Engineer: The target is a hydrolase from Bacillota: MNLYISDLHFGHKAVIDFEHRPFSGIDEMDAVLIQLWNSRVTKNDQVYILGDFAFHNKKPYSWYLKQLRGQKHLVIGNHDKKLLKDAEAMSYFVSVDNYLEVTDCQSRIILSHYPIAEWNNFHHGSYLIYGHIHNRTDEAYQYMKQFDRALNAGACINNYTPSSLNELVRNNQIFKKNN

The starting antibody Fv, numbered sequentially along its heavy (H:) and light (L:) chains, is: VH: DVQLQESGPSLVKPSQTLSLTCSVTGDSDTKFAWSWIRKFPGNRLEYMGYVNIRGSTNYNPSLKSRISITRDTSKNQYYLDLNSVTTEDTATYYCANNGFDYWGQGTLVTVSA VL: DIVLTQSPATLSVTPGNSVSLSCRASQSVYLMLHWYQQKSHESPRLLIKYASSRESGIPSRFSGSGSGTDFTLSINSVETEDFGMYFCQQQRVGLITFGGGTKLEIK

The predicted pose of the binder on its target:
């Protein structure tokens, strides 16, 4: 099964404030993120991380990656520069790209860390799954809100859990209705 | 340890703006997002919104046209403004952190003519 | 909106007996459900995170269970200090709502 999540921000104290994450600190956040991932993800699942895996983390990237189930794919985000230089950590990824296209239950899926205004096969019912903007409701969000097939995979709006295409659709509908 | 205390007027007239302050003392790490929650007569709790350290906010859609939450990090203070109040805004108002593990003592605000 | 319905509204119990408090969500909230206690003239106190994870310092007689739409807070051998209001709260997709509460009172 294909599962998607972006902007986990393992180890990042400030993101707890920025996004109003329901954690008392880094240790609780990291433990709960791992628990929720492993409660959803099985060994054979394909998990697409749409960037910003960890930031300002004091623990090695491999410490997180070895605990996370499933076949992991990285779509590179703006905070992944140090991760890309860590050879041990990079060995945990099946694929690493700045941009990726996949098929999910007969649907074409475009994977990007950034929201983009139009994507491949836009007029043929393809989905965009993106990250980067987290739970912000500024101008970029207001533009992306118009498109039912543009799905924000940010952890903060997807229950901090890797999510299927259908779960992303539902979570985005709920977020849009209230923002 | 962190301590939160709400302050402001206990009585506000209809159509006025309800203005409250949350003062944070103890641990001086001002990097937590802070929320406002209110409890109506009859024990119903309503989440109102938050402000983060960068001044970004998120509000309950039911209040979005009337609410403003701001902060002054130099004073470790957080402010709630609720415009155009009615008697239905009578409640005990709390500030709390993002994990909801720290709450203020609460302040009762009565809206009446 | 995701509505949380708590039942019963009031629960009378003799200290030493065990009770269960129900919280039902109008839509699945997965594990994003938390429990609070509020005693008279006090602020809410966080008891349980993520349906079943007891907060530090909370007595082991408190436990939580459930997922999706049906959640339970259990109190084994209720003590006199346990009387007060109990609220559930959900945080699916960053949306925060509270249940209507259950009053736990001495029989």
């Amino acid at each position: 099964m294909n599962l998607y999540i972006s902007d986990l921000h393992f180890g990042h104290k400030a993101v707890i404030d920025f996004e109003h994450r329901p954690f008392s600190g880094i240790d609780e956040m990291d433990a709960v993120l791992i628990q929720l991932w492993n409660s959803r993800v099985t060994k054979n699942d394909q998990v697409y991380i749409l960037g910003d895996f960890a930031f300002h983390n004091k623990k090695p990237y491999s410490w997180y990656l070895k605990q996370l189930r499933g076949q992991k794919h990285l779509v590179i985000g703006n905070h992944d520069k140090k991760l890309l230089k860590d050879a041990e950590a990079m060995s945990y990824f099946v694929s690493v790209d700045n941009y990726l296209e996949v098929t999910d239950c007969q649907s074409r899926i475009i994977l990007s860390h950034y929201p983009i205004a139009e994507w491949n096969n836009f007029h043929h019912g393809s989905y965009l799954i993106y990250g980067h903007i987290h739970n912000r409701t500024d101008e970029a969000y207001q533009y992306m809100k118009q498109f039912d097939r543009a799905l924000n995979a940010g952890a903060c709006i997807n229950n901090y859990t890797p999510s299927s295409l259908n779960e992303l659709v539902r979570n985005n509908q709920i977020f849009k209705k209230n923002n | 340890d962190v301590q939160l205390q709400e302050s402001g007027p206990s009585l506000v007239k209809p159509s006025q703006t309800l203005s409250l302050t949350c003062s944070v003392t103890g641990d001086s790490d001002t990097k937590f997002a802070w929320s406002w929650i209110r409890k109506f007569p009859g024990n119903r709790l309503e989440y109102m919104g938050y402000v983060n350290i960068r001044g970004s906010t998120n509000y309950n859609p039911s209040l979005k046209s009337r609410i403003s939450i701001t902060r002054d990090t130099s004073k470790n203070q957080y402010y709630l403004d609720l415009n155009s109040v009615t008697t239905e805004d009578t409640a005990t108002y709390y500030c709390a952190n993002n994990g909801f593990d720290y709450w203020g003592q609460g302040t009762l605000v009565t809206v009446s003519a | 909106d995701i509505v949380l319905t708590q039942s019963p509204a009031t629960l009378s119990v003799t200290p030493g007996n065990s009770v269960s408090l129900s919280c039902r969500a109008s839509q699945s909230v997965y594990l994003m459900l938390h429990w609070y206690q509020q005693k008279s003239h006090e602020s809410p106190r966080l008891l349980i995170k993520y349906a079943s994870s007891r907060e530090s310092g909370i007595p082991s007689r408190f436990s939580g269970s459930g997922s999706g739409t049906d959640f339970t807070l259990s109190i084994n051998s209720v003590e006199t200090e346990d009387f007060g209001m109990y609220f559930c709260q959900q945080q699916r997709v960053g949306l925060i709502t509270f249940g209507g509460g259950t009053k736990l009172e001495i029989k």

Analyst: All structures and outcomes here are model predictions, untested by experiment.

Engineer: How does F to G at position H:32, in CDR-H1, look for binding?

Analyst: Poor; predicted binding deteriorates sharply. The ring only grazes target D17 and S24, yet without it the model cannot place the antibody reliably. Such light contacts don't explain the loss. The starting sequence remains the working design.

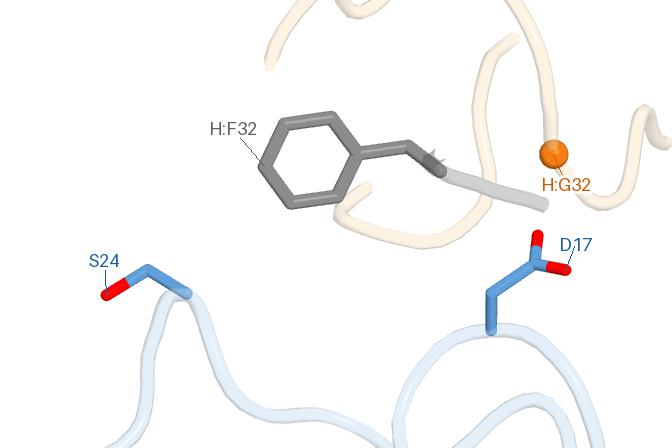
F to G at H:32 near target D17 and S24, with the old side chain gray, the new orange and the target blue. Dashes in these pictures mark polar contacts in a single prediction; the text counts only contacts that most of the models share.

Engineer: Is a design with Y to Q at H:50, I to S at H:53 and Y to M at L:50 worse at binding?

Analyst: Yes, far worse in the prediction, with no dependable placement. In the working design, H:Y50 rests on target H20 and hydrogen-bonds to N135, H:I53 lies against D17 and F18, and L:Y50 meets P22, F23 and V32. Removing both rings may cost much of that packing, but the effects can't be separated.

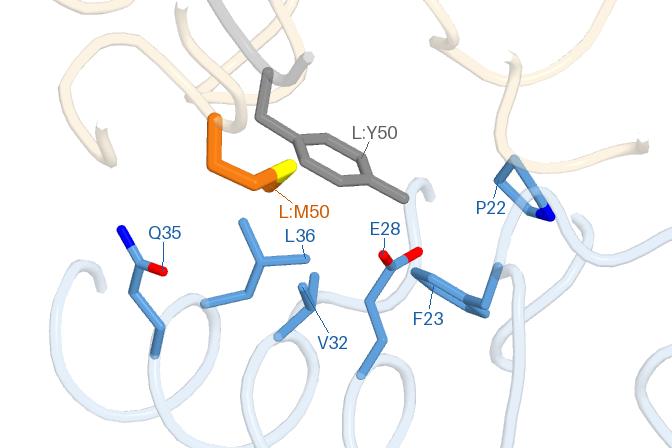
Y to M at L:50 near target P22, F23 and V32.

Engineer: Can K to R at H:31 with N to R at H:98 be regarded as beneficial?

Analyst: No, the pair is predicted to be highly detrimental, leaving the binding geometry uncertain. H:K31 just brushes target D17, whereas H:N98, in CDR-H3, hydrogen-bonds to the backbone of I16 and R21. Arginine may be too long to reproduce those bonds.

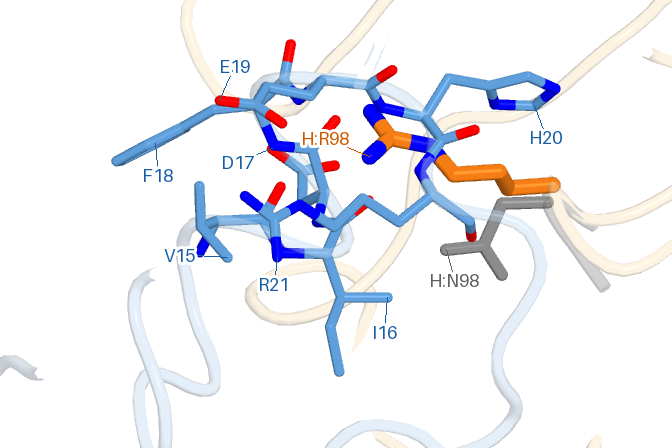
N to R at H:98, overlaid on the earlier pose, near target I16, H20 and R21.

Engineer: Do D to E at H:101 and V to P at L:93 compromise binding?

Analyst: Yes, severely, and the model finds no convincing complex. H:D101 hardly reaches target S24, but L:V93, in CDR-L3, nestles against I157, N171 and I174 and bonds through its backbone to N159. Proline lacks an amide hydrogen and restricts the loop, making it the likelier cause.

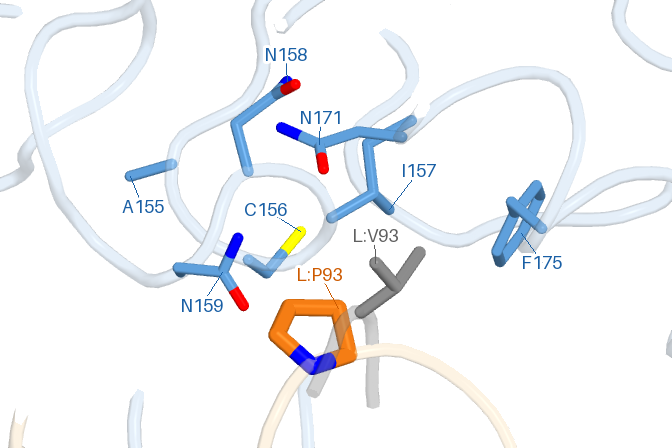
V to P at L:93 near target I157, N159 and N171.

Engineer: Do D to S at H:29 and Y to F at L:30 make the binder stickier?

Analyst: No, it is predicted to be less sticky. The salt bridge from H:29 to target K13 goes, as does the packing of L:30 on N159, and neither new residue keeps a stable contact. H:N98 also loses its bond to I16.

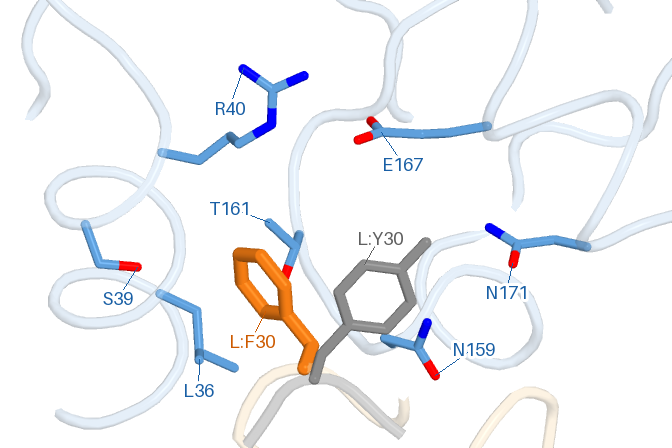
Y to F at L:30 near target N159, T161 and E167.

Engineer: Would L to F at L:31 make the binder better?

Analyst: Probably not; it looks far worse, with no trustworthy predicted arrangement. This CDR-L1 leucine sits against L36 on a target helix. Phenylalanine is hydrophobic too, so its larger, rigid shape may be the problem.

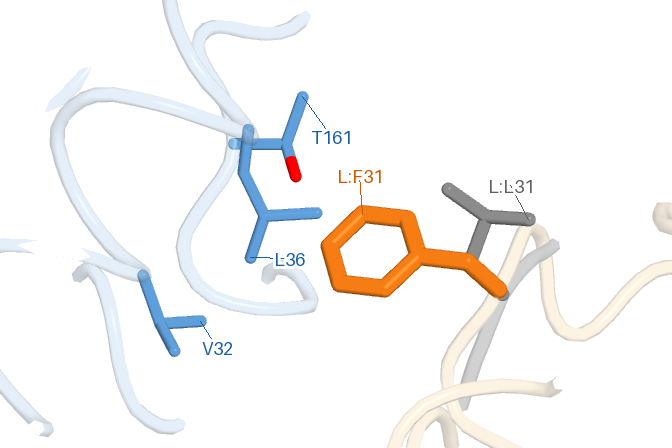
L to F at L:31, overlaid on the earlier pose, near target V32, L36 and T161.

Engineer: How do S to K at H:35 and I to D at H:53 look?

Analyst: Poor; predicted binding falls steeply and the placement becomes unreliable. H:S35 hydrogen-bonds to target H20, where a long lysine may not fit. Aspartate at H:53 would put negative charge beside target D17. Either could be responsible.

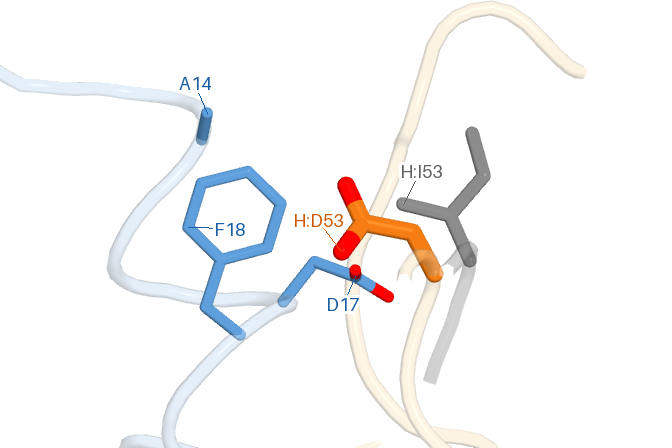
I to D at H:53, overlaid on the earlier pose, near target D17 and F18.

Engineer: Is I to R at H:53, combined with L to F at L:31, worse than the working design?

Analyst: Yes, far worse, without a settled complex in the model. Arginine might in principle pair with target D17, but the phenylalanine is already damaging alone, so this says little about H:53. No replacement so far is kept.

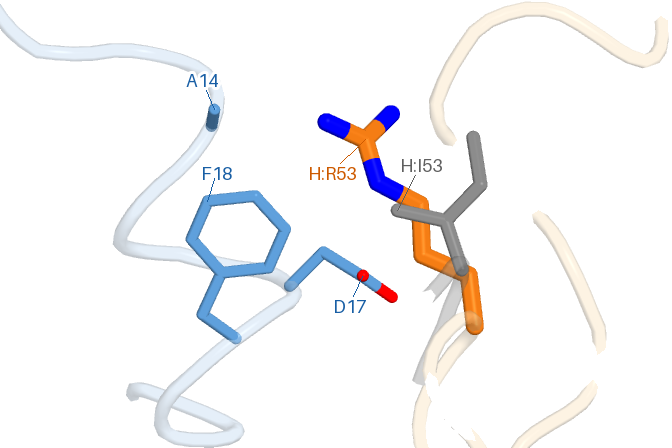
I to R at H:53 near target A14, D17 and F18.

Engineer: Can A to S at H:33 with R to H at L:92 be considered beneficial?

Analyst: Yes, the pair is predicted to be beneficial. Serine keeps alanine's packing on target H20 and adds a hydrogen bond to it. At L:92, arginine sits near the like charge of target R170; mostly neutral histidine plausibly relieves that repulsion, and it keeps a bond to N171 while adding one to N159. H:N98 also trades its backbone partner I16 for F23. Neither replacement can be credited alone, and both enter the working design.

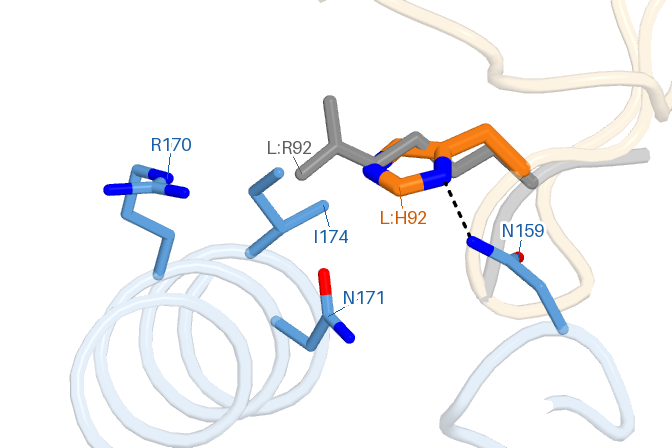
R to H at L:92 near target N159, R170 and N171.

Engineer: Does Y to W at L:50 compromise binding?

Analyst: No, it's a predicted improvement. This CDR-L2 position gives up its hydrogen bond to the backbone of target P22, but the indole packs against P22 as well as F23 and V32, and L:M32 gains contact with L36. Broader coverage of this hydrophobic patch seems to outweigh the lost bond. The tryptophan is carried forward.

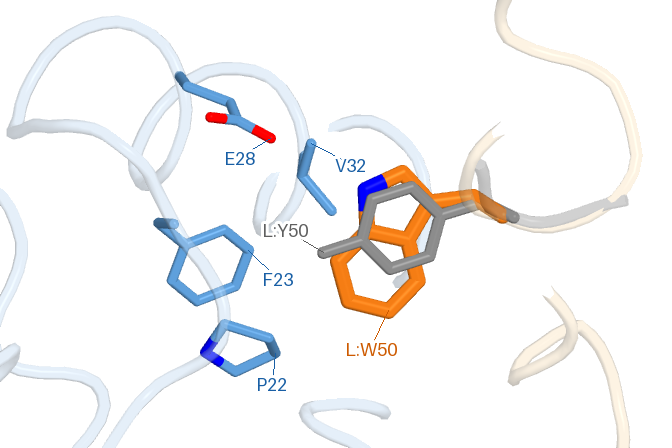
Y to W at L:50 near target P22, F23 and V32.

Engineer: Do F to G at H:32, I to S at H:53 and G to A at H:99 make it stickier?

Analyst: Yes, stickier, according to the model. H:S53 keeps the backbone bond to target D17 and swaps isoleucine's packing for a further hydrogen bond to it, although H:S33 loses one there. The new methyl at H:99 rests on F23, while H:G32 only skims D17. That glycine is very harmful alone in the starting sequence, so its effect evidently depends on context. All three join the working design as a set.

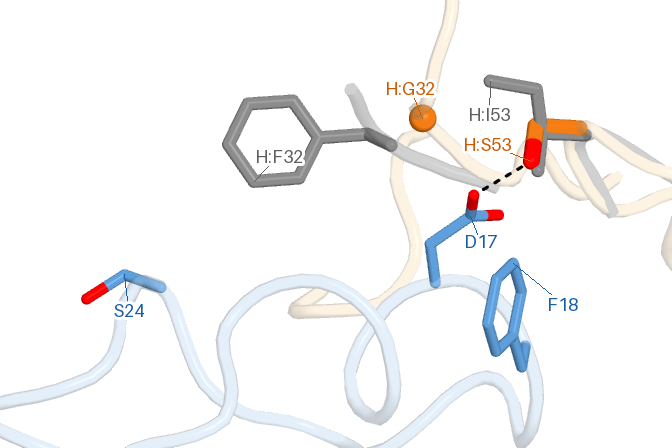
I to S at H:53 and F to G at H:32 near target D17, F18 and S24.

Engineer: Would K to I at L:49, S to D at L:53 and Q to Y at L:91 make it better?

Analyst: Probably not; it looks far worse, and the model cannot settle on a placement. Isoleucine can supply neither the framework lysine's salt bridge to target E28 nor its bond to the P22 backbone. Aspartate adds negative charge in that neighbourhood, and tyrosine may crowd P22, where L:Q91 packs. Their shares are unknown.

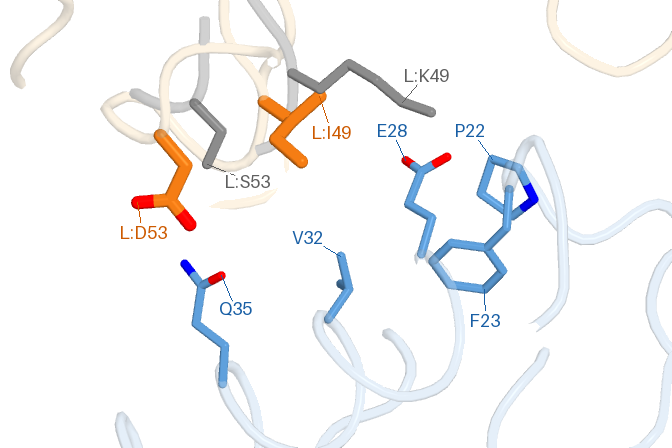
K to I at L:49 and S to D at L:53, overlaid on the earlier pose, near target P22, E28 and Q35.

Engineer: How does N to I at H:98 look?

Analyst: Poor; predicted binding deteriorates greatly. Isoleucine packs against target I16, H20 and R21 but cannot make asparagine's hydrogen bonds to the backbone of R21 and F23. This loop appears to need a compact polar partner, which also fits the earlier arginine result.

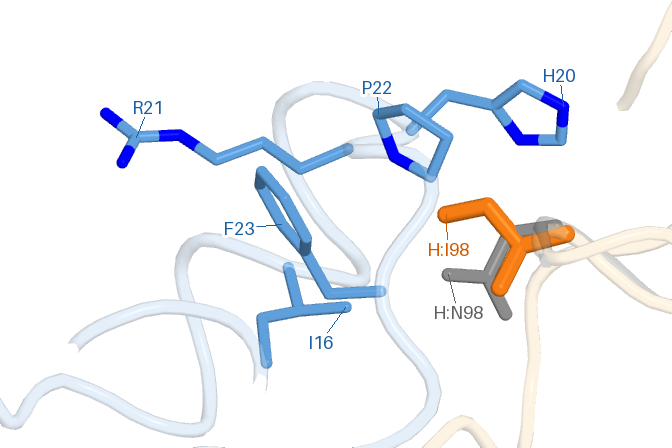
N to I at H:98 near target H20, R21 and F23.

Engineer: Is the design with S to T at H:33, S to R at H:35 and S to L at H:53 worse?

Analyst: Yes, predicted to be far worse. All three positions lose their hydrogen bonds to target D17 or H20, and a new bond from H:Y50 to H20 doesn't compensate. Small side chains probably let these loops approach closely.

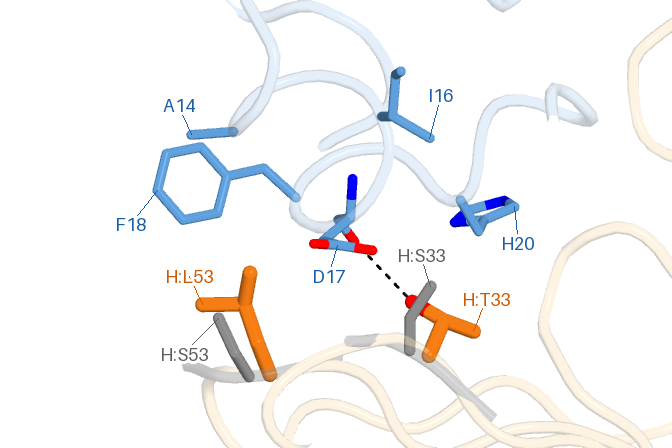
S to T at H:33 and S to L at H:53 near target D17, F18 and H20.

Engineer: Can M to V at L:32 with V to M at L:93 be regarded as beneficial?

Analyst: No, the model finds them strongly detrimental. The shorter L:V32 no longer reaches target L36. L:M93 still packs against I157, N171, I174 and F175, but the backbone bond to N159 disappears, perhaps because the longer side chain shifts the loop. Either loss could matter.

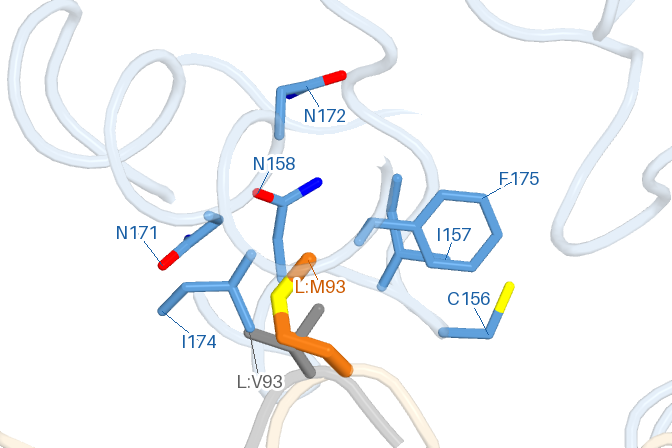
V to M at L:93 near target I157, I174 and F175.

Engineer: Do K to N at H:31, Y to N at L:30 and L to G at L:95 compromise binding?

Analyst: No, predicted binding roughly matches the working design. H:N31 merely grazes target D17. L:30 exchanges contacts with E167 and R170 for a hydrogen bond to S39, and L:95 lets go of N178, while L:W50 gains a bond to E28. Gains and losses may cancel, and these replacements are not kept.

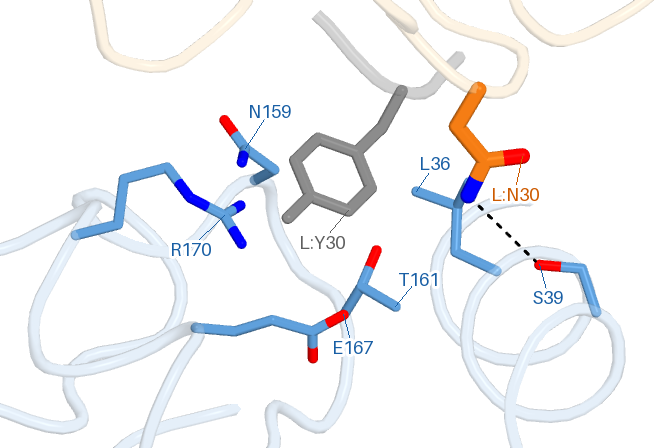
Y to N at L:30 near target S39, E167 and R170.

Engineer: Do S to T at H:53 and L to W at L:95 make the binder stickier?

Analyst: No, it is expected to be less sticky. Threonine touches target D17 but loses both of serine's hydrogen bonds, and tryptophan scarcely meets N178, where leucine packs. Since the previous design tolerates losing that packing, the D17 bonds are a plausible cause, though tryptophan's bulk could also hurt.

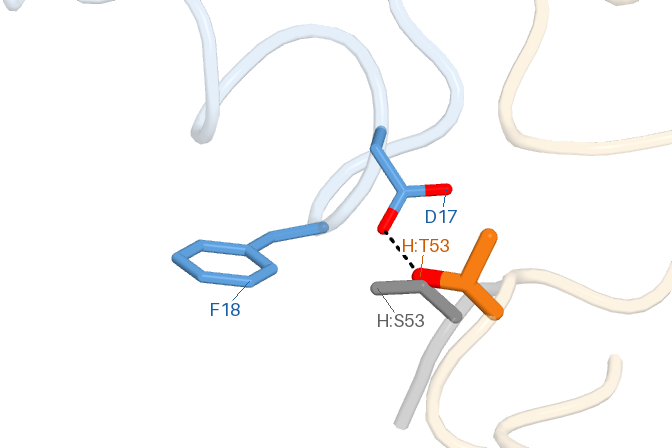
S to T at H:53 near target D17 and F18.

Engineer: Which design is best overall?

Analyst: The working design, with H:G32, H:S33, H:S53, H:A99, L:W50 and L:H92. It is predicted to bind far better than the start, through a confidently modelled interface. Its sequence is: VH: DVQLQESGPSLVKPSQTLSLTCSVTGDSDTKGSWSWIRKFPGNRLEYMGYVNSRGSTNYNPSLKSRISITRDTSKNQYYLDLNSVTTEDTATYYCANNAFDYWGQGTLVTVSA VL: DIVLTQSPATLSVTPGNSVSLSCRASQSVYLMLHWYQQKSHESPRLLIKWASSRESGIPSRFSGSGSGTDFTLSINSVETEDFGMYFCQQQHVGLITFGGGTKLEIK

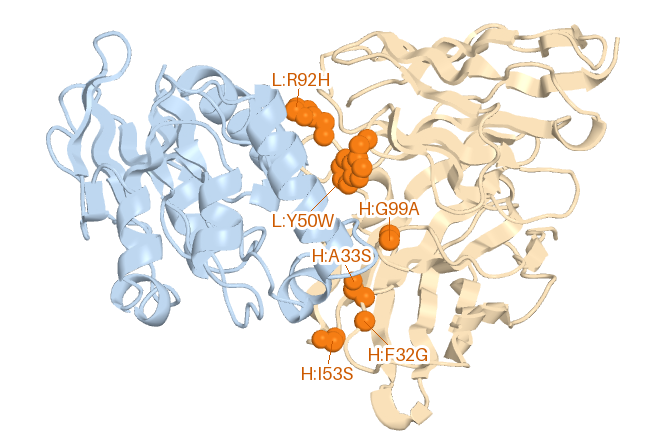
The final complex, with the target pale blue, the binder pale orange and the changed side chains as orange spheres.

Engineer: What does this target want from a binder?

Analyst: The predictions favor small hydrogen-bonding side chains around target D17 and H20, namely serines at H:33, H:35 and H:53, with asparagine at H:98 bonding to the neighbouring target backbone. They favor tryptophan at L:50 over P22, F23 and V32, leucine at L:31 against L36, and valine at L:93 against I157 and I174, with its backbone bond to N159 intact. The best design also keeps salt bridges from H:D29 to K13 and L:K49 to E28, and has histidine rather than arginine near R170.

The clearest things to avoid are phenylalanine at L:31 and isoleucine at H:98. Enlarging the serines, disturbing L:93 and removing the salt bridges also look unfavorable, though that evidence comes from combined replacements. Glycine at H:32 is favored only in the company of the other retained changes.